Mutations in a nanobody designed against an XRE family transcriptional regulator

Target, the XRE family transcriptional regulator from Gracilinema caldarium (possibly a single domain of it): MKYLQKKRNAKIPNMEQGIWLNYLLRTAGYSQKDIAEKAGVSRQMVQKVLYGLKTSRRIQTAIAEALGYKTWAEVLVIGRRVAA

Starting nanobody, numbered sequentially along the chain: QVQLVESGGGLVQAGDSLTLSCAASGRKGGILEMGWFRQHPGKEREFVASILWINSITYYADSVKGRFTISRDDVKNMVYLQMNSLKPEDTAVYYCAASRGVAIEFSPSSFQYWGQGTQVTVSS

Backbone model:
């Protein structure tokens, strides 16, 4: 089981999906900062997209490429699989 | 490189149970999903079951749901397929498979490593 830190904040939409997608990014050798630099945005904005709080085509494309998938739709499929 | 070796196949009667085992050895870094496919005579390999390595979430083909159980042993790097209430239509060569990523579809193309296969024959 992947270790999850204790929650100290209000519930965030897609919390488990964001946690697991971030883990998969790190396994592929990328941090949120790396994605932010590629997309020309803040790391906070990358985190919001990972957790479903914001939508950004630039960030979604960067995440999909980093994970080795063709589209954001594929990222969402695997995100639901790892979060279920 | 990853090597997968299946065992536990054989000839059984309808209604019997059988456990398949898959031993993984070699360089296994980055394996995120393992599972079982089967191939009926003259047909292509079809998905049976899989398990995600990072959180043990499992998936099953509709034809085996409720009868088959996939499980794993992280220490031994083993994956098991418990097959209960076997039917003649379960007769096939069963293959262990592994993927470096999380599969986006349950097809052979999503899995990069394969065992040699083990025959399961279920007689009436």
């Amino acid at each position: 089981m992947k270790y999850l830190q204790k929650k100290r904040n209000a519930k965030i939409p897609n919390m488990e999906q964001g946690i697991w997608l971030n883990y998969l990014l790190r396994t592929a050798g990328y941090s949120q900062k790396d994605i932010a630099e590629k997309a020309g945005v803040s790391r906070q904005m990358v985190q919001k997209v990972l957790y479903g709080l914001k939508t950004s085509r630039r960030i979604q494309t960067a995440i999909a490429e980093a994970l080795g998938y063709k589209t954001w739709a594929e990222v969402l499929v695997i995100g639901r699989r790892v979060a279920a | 490189q990853v090597q997968l070796v299946e065992s536990g196949g054989g000839l059984v009667q309808a209604g019997d149970s059988l456990t398949l085992s898959c031993a993984a050895s070699g360089r296994k870094g980055g394996i995120l999903e393992m599972g079982w496919f089967r191939q009926h005579p003259g047909k292509e390999r079809e998905f049976v079951a899989s398990i995600l390595w990072i959180n043990s979430i499992t998936y099953y083909a509709d034809s085996v749901k409720g009868r088959f159980t996939i499980s794993r042993d992280d220490v031994k790097n083993m994956v098991y397929l418990q097959m209960n209430s076997l039917k003649p239509e379960d007769t096939a060569v069963y293959y262990c498979a592994a993927s470096r990523g999380v599969a986006i579809e349950f097809s052979p193309s999503s899995f990069q490593y394969w065992g040699q296969g083990t025959q399961v024959t279920v007689s009436s």

All structures and outcomes described here are computed predictions, and none has been tested experimentally.

Candidate 1. After L52I and I104D, the binder is predicted to bind much more loosely. In the starting design, which is the baseline, CDR2 residue L52 rests against target R81 and V82, and CDR3 residue I104 against target Y69 and E74. The candidate has no reliable modelled position on the target. Aspartate may be repelled by E74, and isoleucine may fit differently from leucine, but the two effects cannot be separated. Neither mutation is kept.

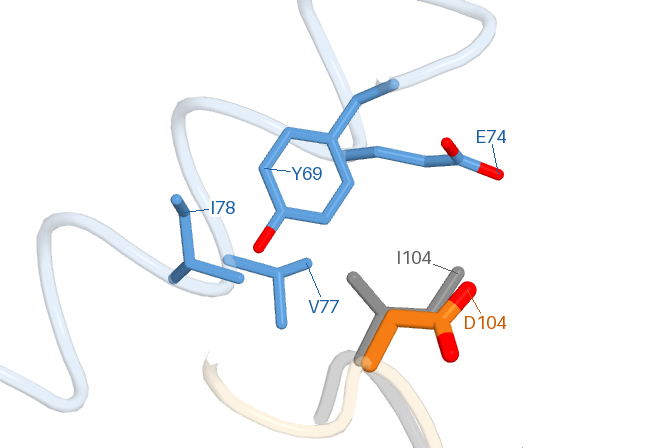
I104D, overlaid on the baseline pose, with the old side chain in gray, the new one in orange and target Y69, E74, V77 and I78 in blue. Throughout, dashed lines are the polar contacts of just the one model drawn; the description keeps to bonds found in a majority of the models.

Candidate 2. Predicted affinity following I54A and F106Y turns out far lower. In the baseline, I54 in CDR2 lies against the rings of target W20 and Y23, while F106 in CDR3 contacts target R81. Alanine removes much of a hydrophobic side chain, and tyrosine adds a polar hydroxyl. Either could explain why the binding mode becomes uncertain, and both are discarded.

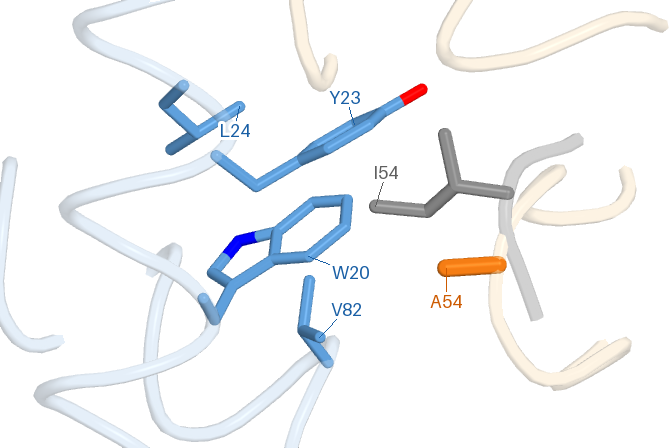
I54A with target W20, Y23, L24 and V82.

Candidate 3. Introduced into this binder, I57S is predicted to be neutral for binding. I57 in CDR2 touches target A84, whereas serine only grazes R81 and A84. Binder L32 gains contact with target T27, and binder I54 and N55 lose theirs with target W20. A hydrogen bond to the target R81 backbone passes from binder Y59 to N55. These shifts appear to balance, and the baseline stands.

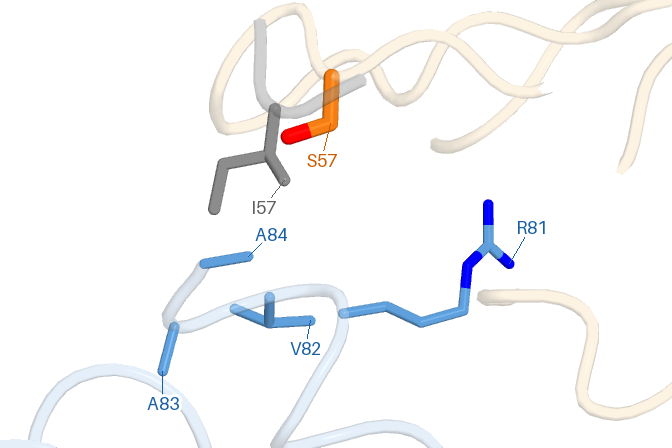
I57S with target R81, V82, A83 and A84.

Candidate 4. Once I57K is made, the predicted interaction with the target is preserved at about the baseline level. Lysine trades the isoleucine's contact with target A84 for glancing ones with R81, V82 and A84. Tolerance of both a small polar residue and a long charged one suggests that position 57 sits at the edge of the interface. I57 is retained.

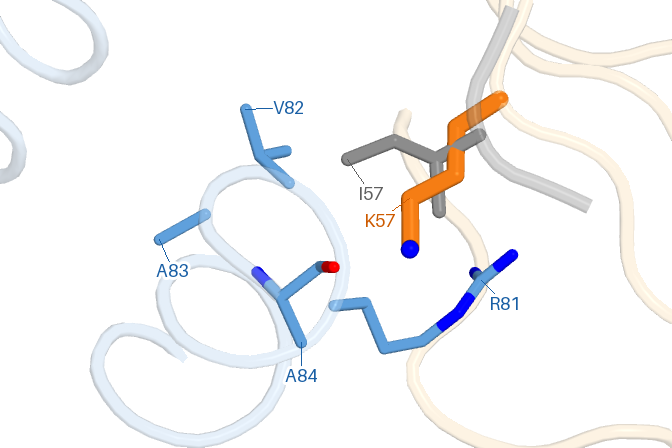
I57K with target R81, V82, A83 and A84.

Candidate 5. After L32I and N55F, the binder is expected to bind more loosely. L32 in CDR1 only brushes target L24, while N55 in CDR2 contacts target W20 and hydrogen-bonds to the V82 backbone. A phenylalanine side chain cannot form that bond and needs more room. This may be why no dependable pose emerges, although L32I could also contribute. The pair is dropped.

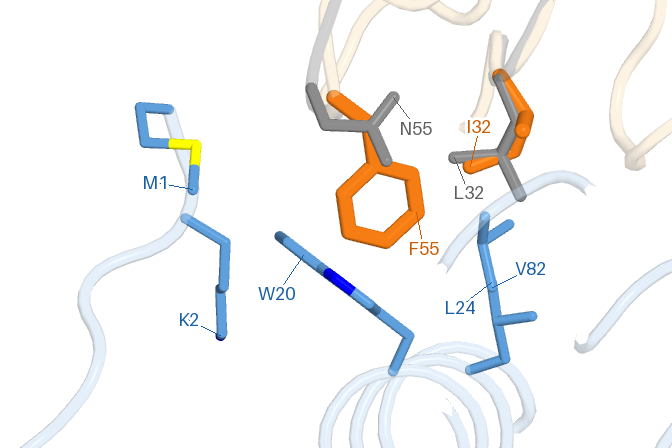
N55F and L32I, overlaid on the baseline pose, with target W20, L24 and V82 among the residues drawn.

Candidate 6. Binding affinity following L52E and I104K is computed to be far lower, and the binder's placement is unresolved. Both mutations put charges where hydrophobic side chains meet the target. Glutamate might seem suited to target R81, and lysine to target E74, but any attraction apparently fails to offset the lost nonpolar contact or the cost of burying charge. The baseline is unchanged.

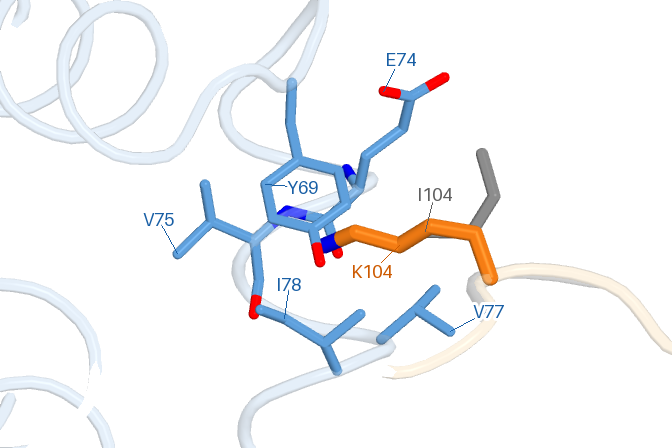
I104K, overlaid on the baseline pose, with target Y69, E74, V75, V77 and I78.

Candidate 7. Introduced on its own, I54G is a predicted setback for binding. Glycine removes the side chain that meets target W20 and Y23 and makes CDR2 more flexible. The candidate cannot be positioned with certainty. This single mutation suggests that hydrophobic bulk at position 54 helps hold the binder against the two rings, and I54 stays.

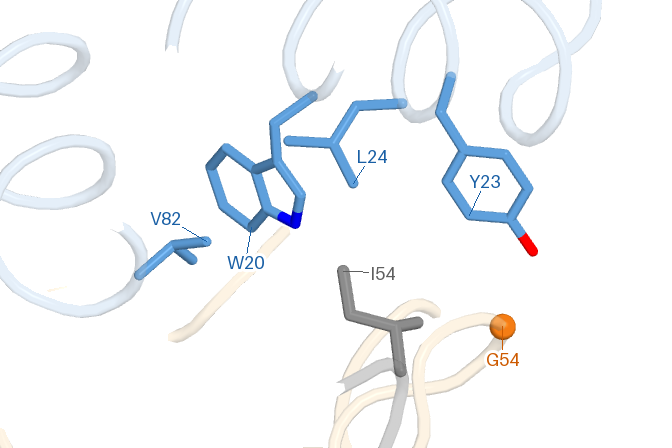
I54G with target W20, Y23, L24 and V82.

Candidate 8. Once F106R is made, the modelled interaction is severely undermined. Phenylalanine offers a neutral surface to target R81, whereas arginine brings a second positive charge next to it. Repulsion is a plausible cause, though there is no trustworthy pose in which to confirm it. The mutation is rejected.

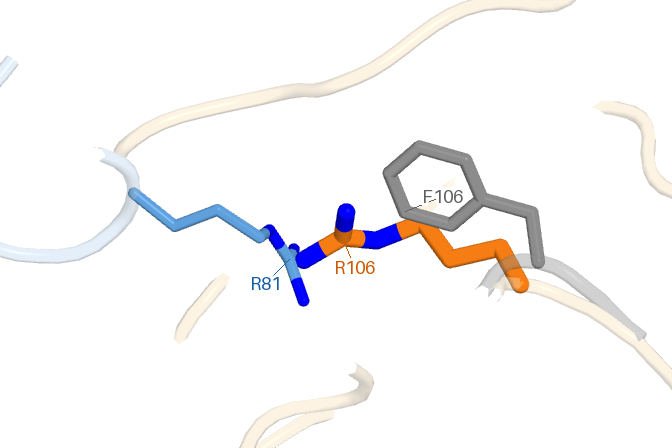
F106R, overlaid on the baseline pose, with target R81.

Candidate 9. After L32Q and V102I, the binder is predicted to bind tighter. Where L32 skims target L24, glutamine makes firm contact and adds a hydrogen bond to target T27. In CDR3, I102 keeps the valine's contacts with target L24, I78 and R81 and its backbone hydrogen bond to Y69, but no longer meets V82. Binder N55 also loses contact with target W20. The new hydrogen bond and the slightly larger hydrophobic residue may each help, and both mutations enter the baseline.

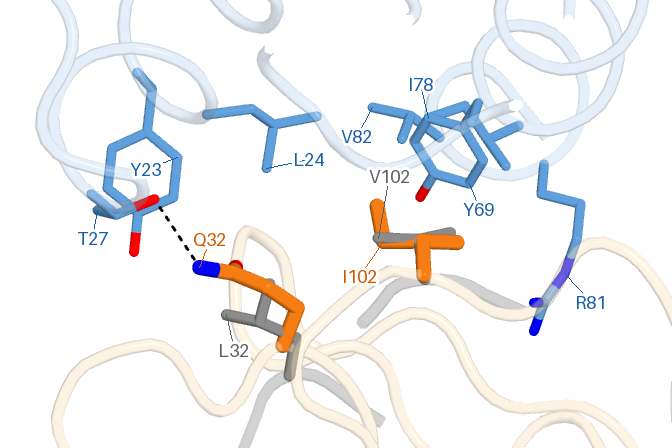
V102I and L32Q with target L24, T27, Y69, I78, R81 and V82 among the residues drawn.

Candidate 10. Predicted affinity following L52R turns out much lower. Leucine fits against target R81 and V82, and its replacement is longer and carries the same charge as R81. Crowding or repulsion could account for the absence of a well-defined complex. L52 remains in the baseline.

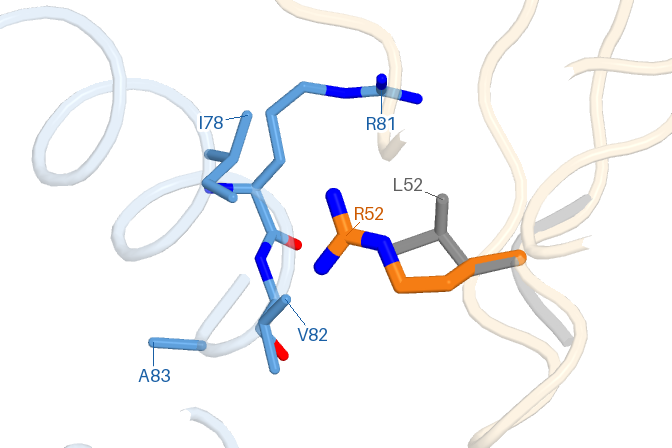
L52R, overlaid on the baseline pose, with target I78, R81, V82 and A83.

Candidate 11. Introduced together, I57E and I102F are a major predicted setback, leaving the binding mode undetermined. I102 nestles among target L24, I78 and R81, where a rigid ring may be too large. Position 57, beside target A84, has tolerated other substitutions, which casts suspicion on I102F, but an effect of the glutamate is not excluded. Neither is carried forward.

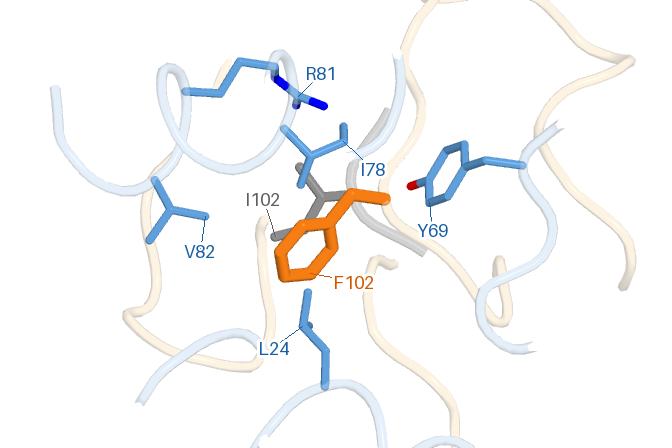
I102F with target L24, Y69, I78, R81 and V82.

Candidate 12. Once F106L is made, the predicted interaction is strengthened. Leucine contacts target R81 just as phenylalanine does, so the contacts alone do not explain the gain. A smaller, more flexible side chain that remains uncharged may settle more easily against the arginine. F106L joins the baseline.

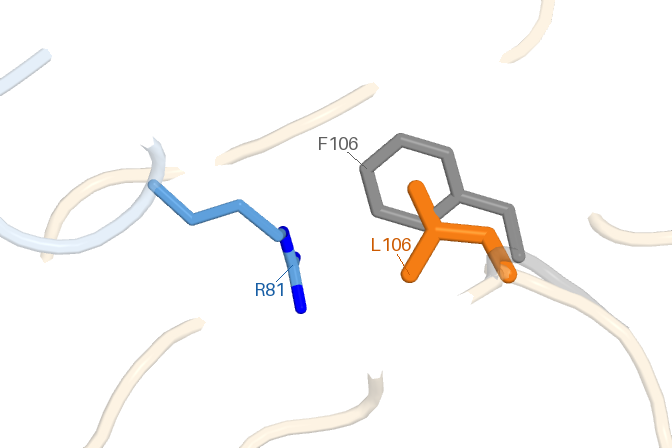
F106L with target R81.

Candidate 13. After I57A, the binder is expected to bind about as before. Alanine gives up the isoleucine's contact with target A84 and forms no consistent one in its place. The lack of a penalty supports the view that this side chain contributes little. The baseline keeps I57.

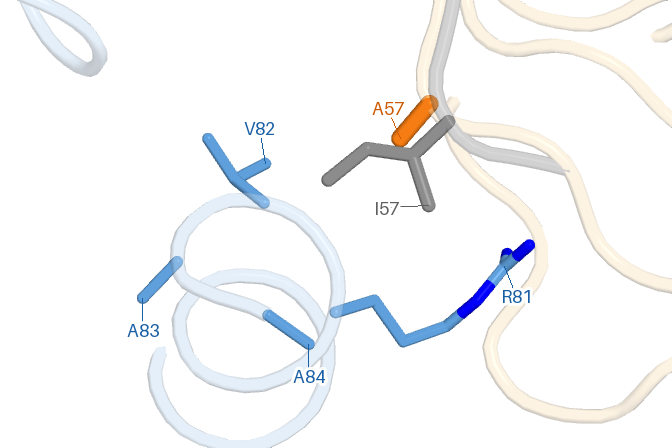
I57A with target R81, V82, A83 and A84.

Candidate 14. Binding affinity following L52A is expected to be far lower. Alanine is too short to reproduce the leucine's contact with target R81, and the candidate finds no convincing position. Since no charge is introduced, position 52 appears to need nonpolar bulk in its own right. The mutation is set aside.

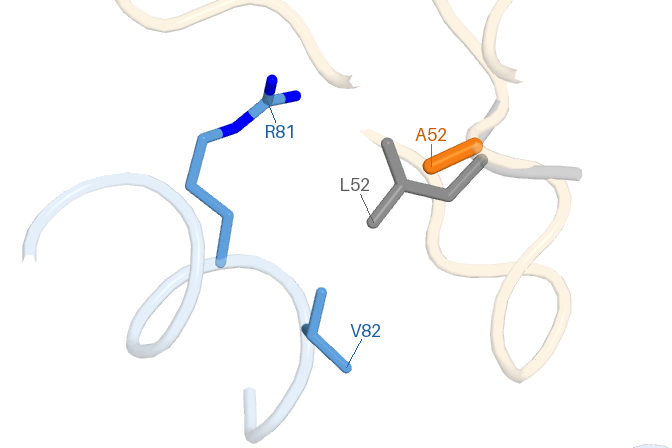
L52A, overlaid on the baseline pose, with target R81 and V82.

Candidate 15. Introduced into this binder, G30S and G101K are a large predicted improvement for binding. In CDR1, serine touches target T27 as lightly as glycine does. In CDR3, G101 hardly reaches target Y69, whereas lysine lies against it and hydrogen-bonds to the target G68 backbone. Binder I54 also gains contact with target L4. Lysine's long chain and terminal amine suit a ring with exposed backbone beside it, making G101K the likelier contributor, although it is not tested alone. Both mutations pass into the baseline.

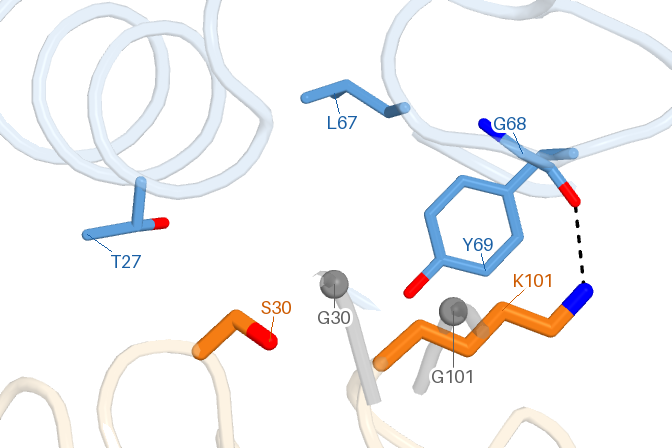
G101K and G30S with target T27, L67, G68 and Y69.

Candidate 16. Once I54T and L106F are made, the modelled interaction is greatly weakened. Baseline I54 reaches target L4, M15, W20 and Y23, but the smaller, more polar threonine retains only Y23. F106 still meets target R81, although it reverses an earlier favorable mutation. Binder Q32 loses its hydrogen bond to target T27, while binder I102 gains contact with R81. Both mutations plausibly share in the loss, and neither is adopted.

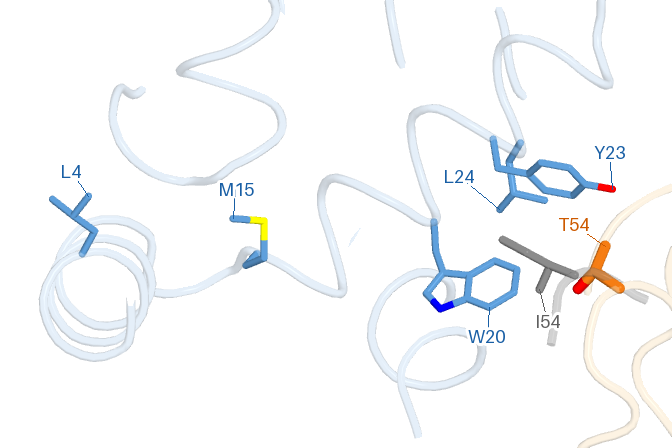
I54T with target L4, M15, W20, Y23 and L24.

Candidate 17. After L52D and I102M, the binder is predicted to bind far more loosely, with no credible pose. Aspartate puts a short, charged group in place of the leucine against target R81 and V82. Methionine replaces the compact isoleucine against target L24 and I78 with a more flexible chain. The sensitivity of position 52 could explain the result, so methionine's own effect is unknown. The baseline holds.

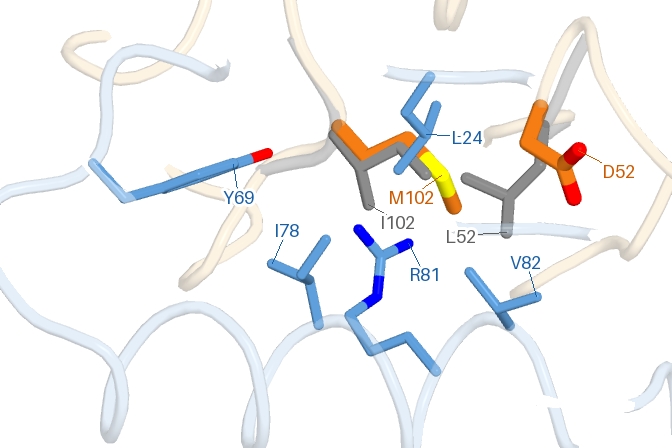
I102M and L52D, overlaid on the baseline pose, with target L24, Y69, I78, R81 and V82.

Candidate 18. Predicted affinity following I54M and I57R turns out essentially unchanged. Methionine keeps contact with target W20 and Y23 and exchanges L4 and M15 for V82. Arginine meets target A84 as isoleucine does, while binder L52 loses contact with target R81. A sizeable hydrophobic residue other than isoleucine therefore seems acceptable at position 54, but the baseline is not replaced.

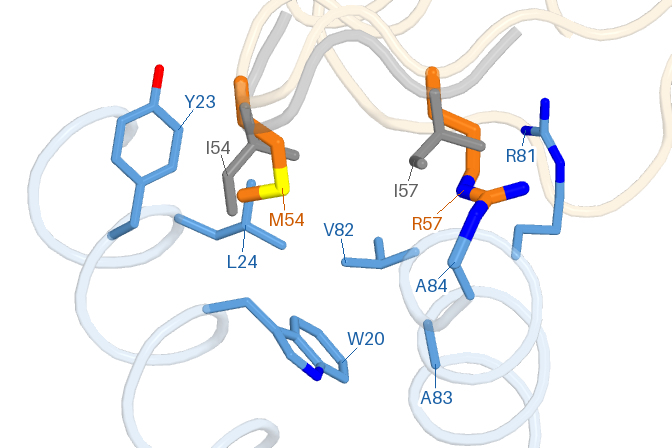
I54M and I57R with target W20, Y23, V82 and A84 among the residues drawn.

The best design overall is candidate 15, which carries G30S, L32Q, G101K, V102I and F106L. It is predicted to bind far better than the starting nanobody, with a confidently modelled interface.

Final sequence: QVQLVESGGGLVQAGDSLTLSCAASGRKGSIQEMGWFRQHPGKEREFVASILWINSITYYADSVKGRFTISRDDVKNMVYLQMNSLKPEDTAVYYCAASRKIAIELSPSSFQYWGQGTQVTVSS

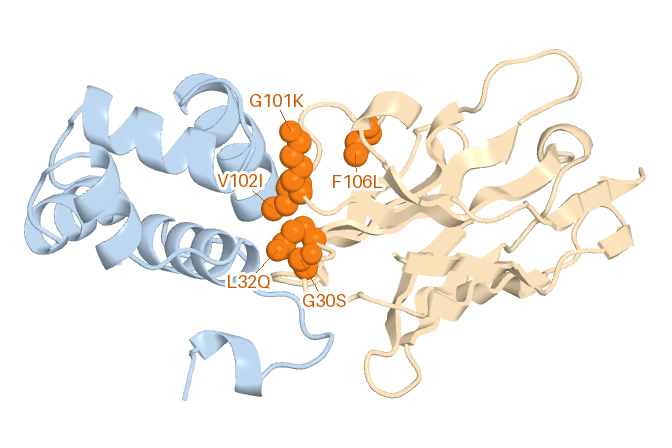
The final complex, with the target in pale blue, the binder in pale orange and side chains that differ from the start as orange spheres.

The predictions favor a binder that surrounds target R81 and covers the hydrophobic helical surfaces nearby. R81 forms a salt bridge with binder E33, hydrogen-bonds with binder Y59 and the A103 backbone, and is flanked by leucines at binder positions 52 and 106. Position 54 favors a substantial hydrophobic side chain, isoleucine or methionine, against target W20 and Y23. The best design also places isoleucine at 102 against target L24 and I78, and at 104 against target Y69 and E74.

Polar residues are favored where they find partners: binder Q32 with target T27, K101 with the target G68 backbone, and N55 with the target V82 backbone. Binder N55, S56 and framework residues R72, D74 and V75 extend the final interface to the target loop from R8 to I12, although the framework contacts are untested by mutation. Binder position 57 accepts varied side chains with no predicted gain.

The predictions argue against shrinking binder positions 52 or 54 and against arginine at 52 or 106, next to target R81. On the weaker evidence of paired mutations, they also disfavor acidic residues at 52, either charge at 104, and phenylalanine at 55 or 102.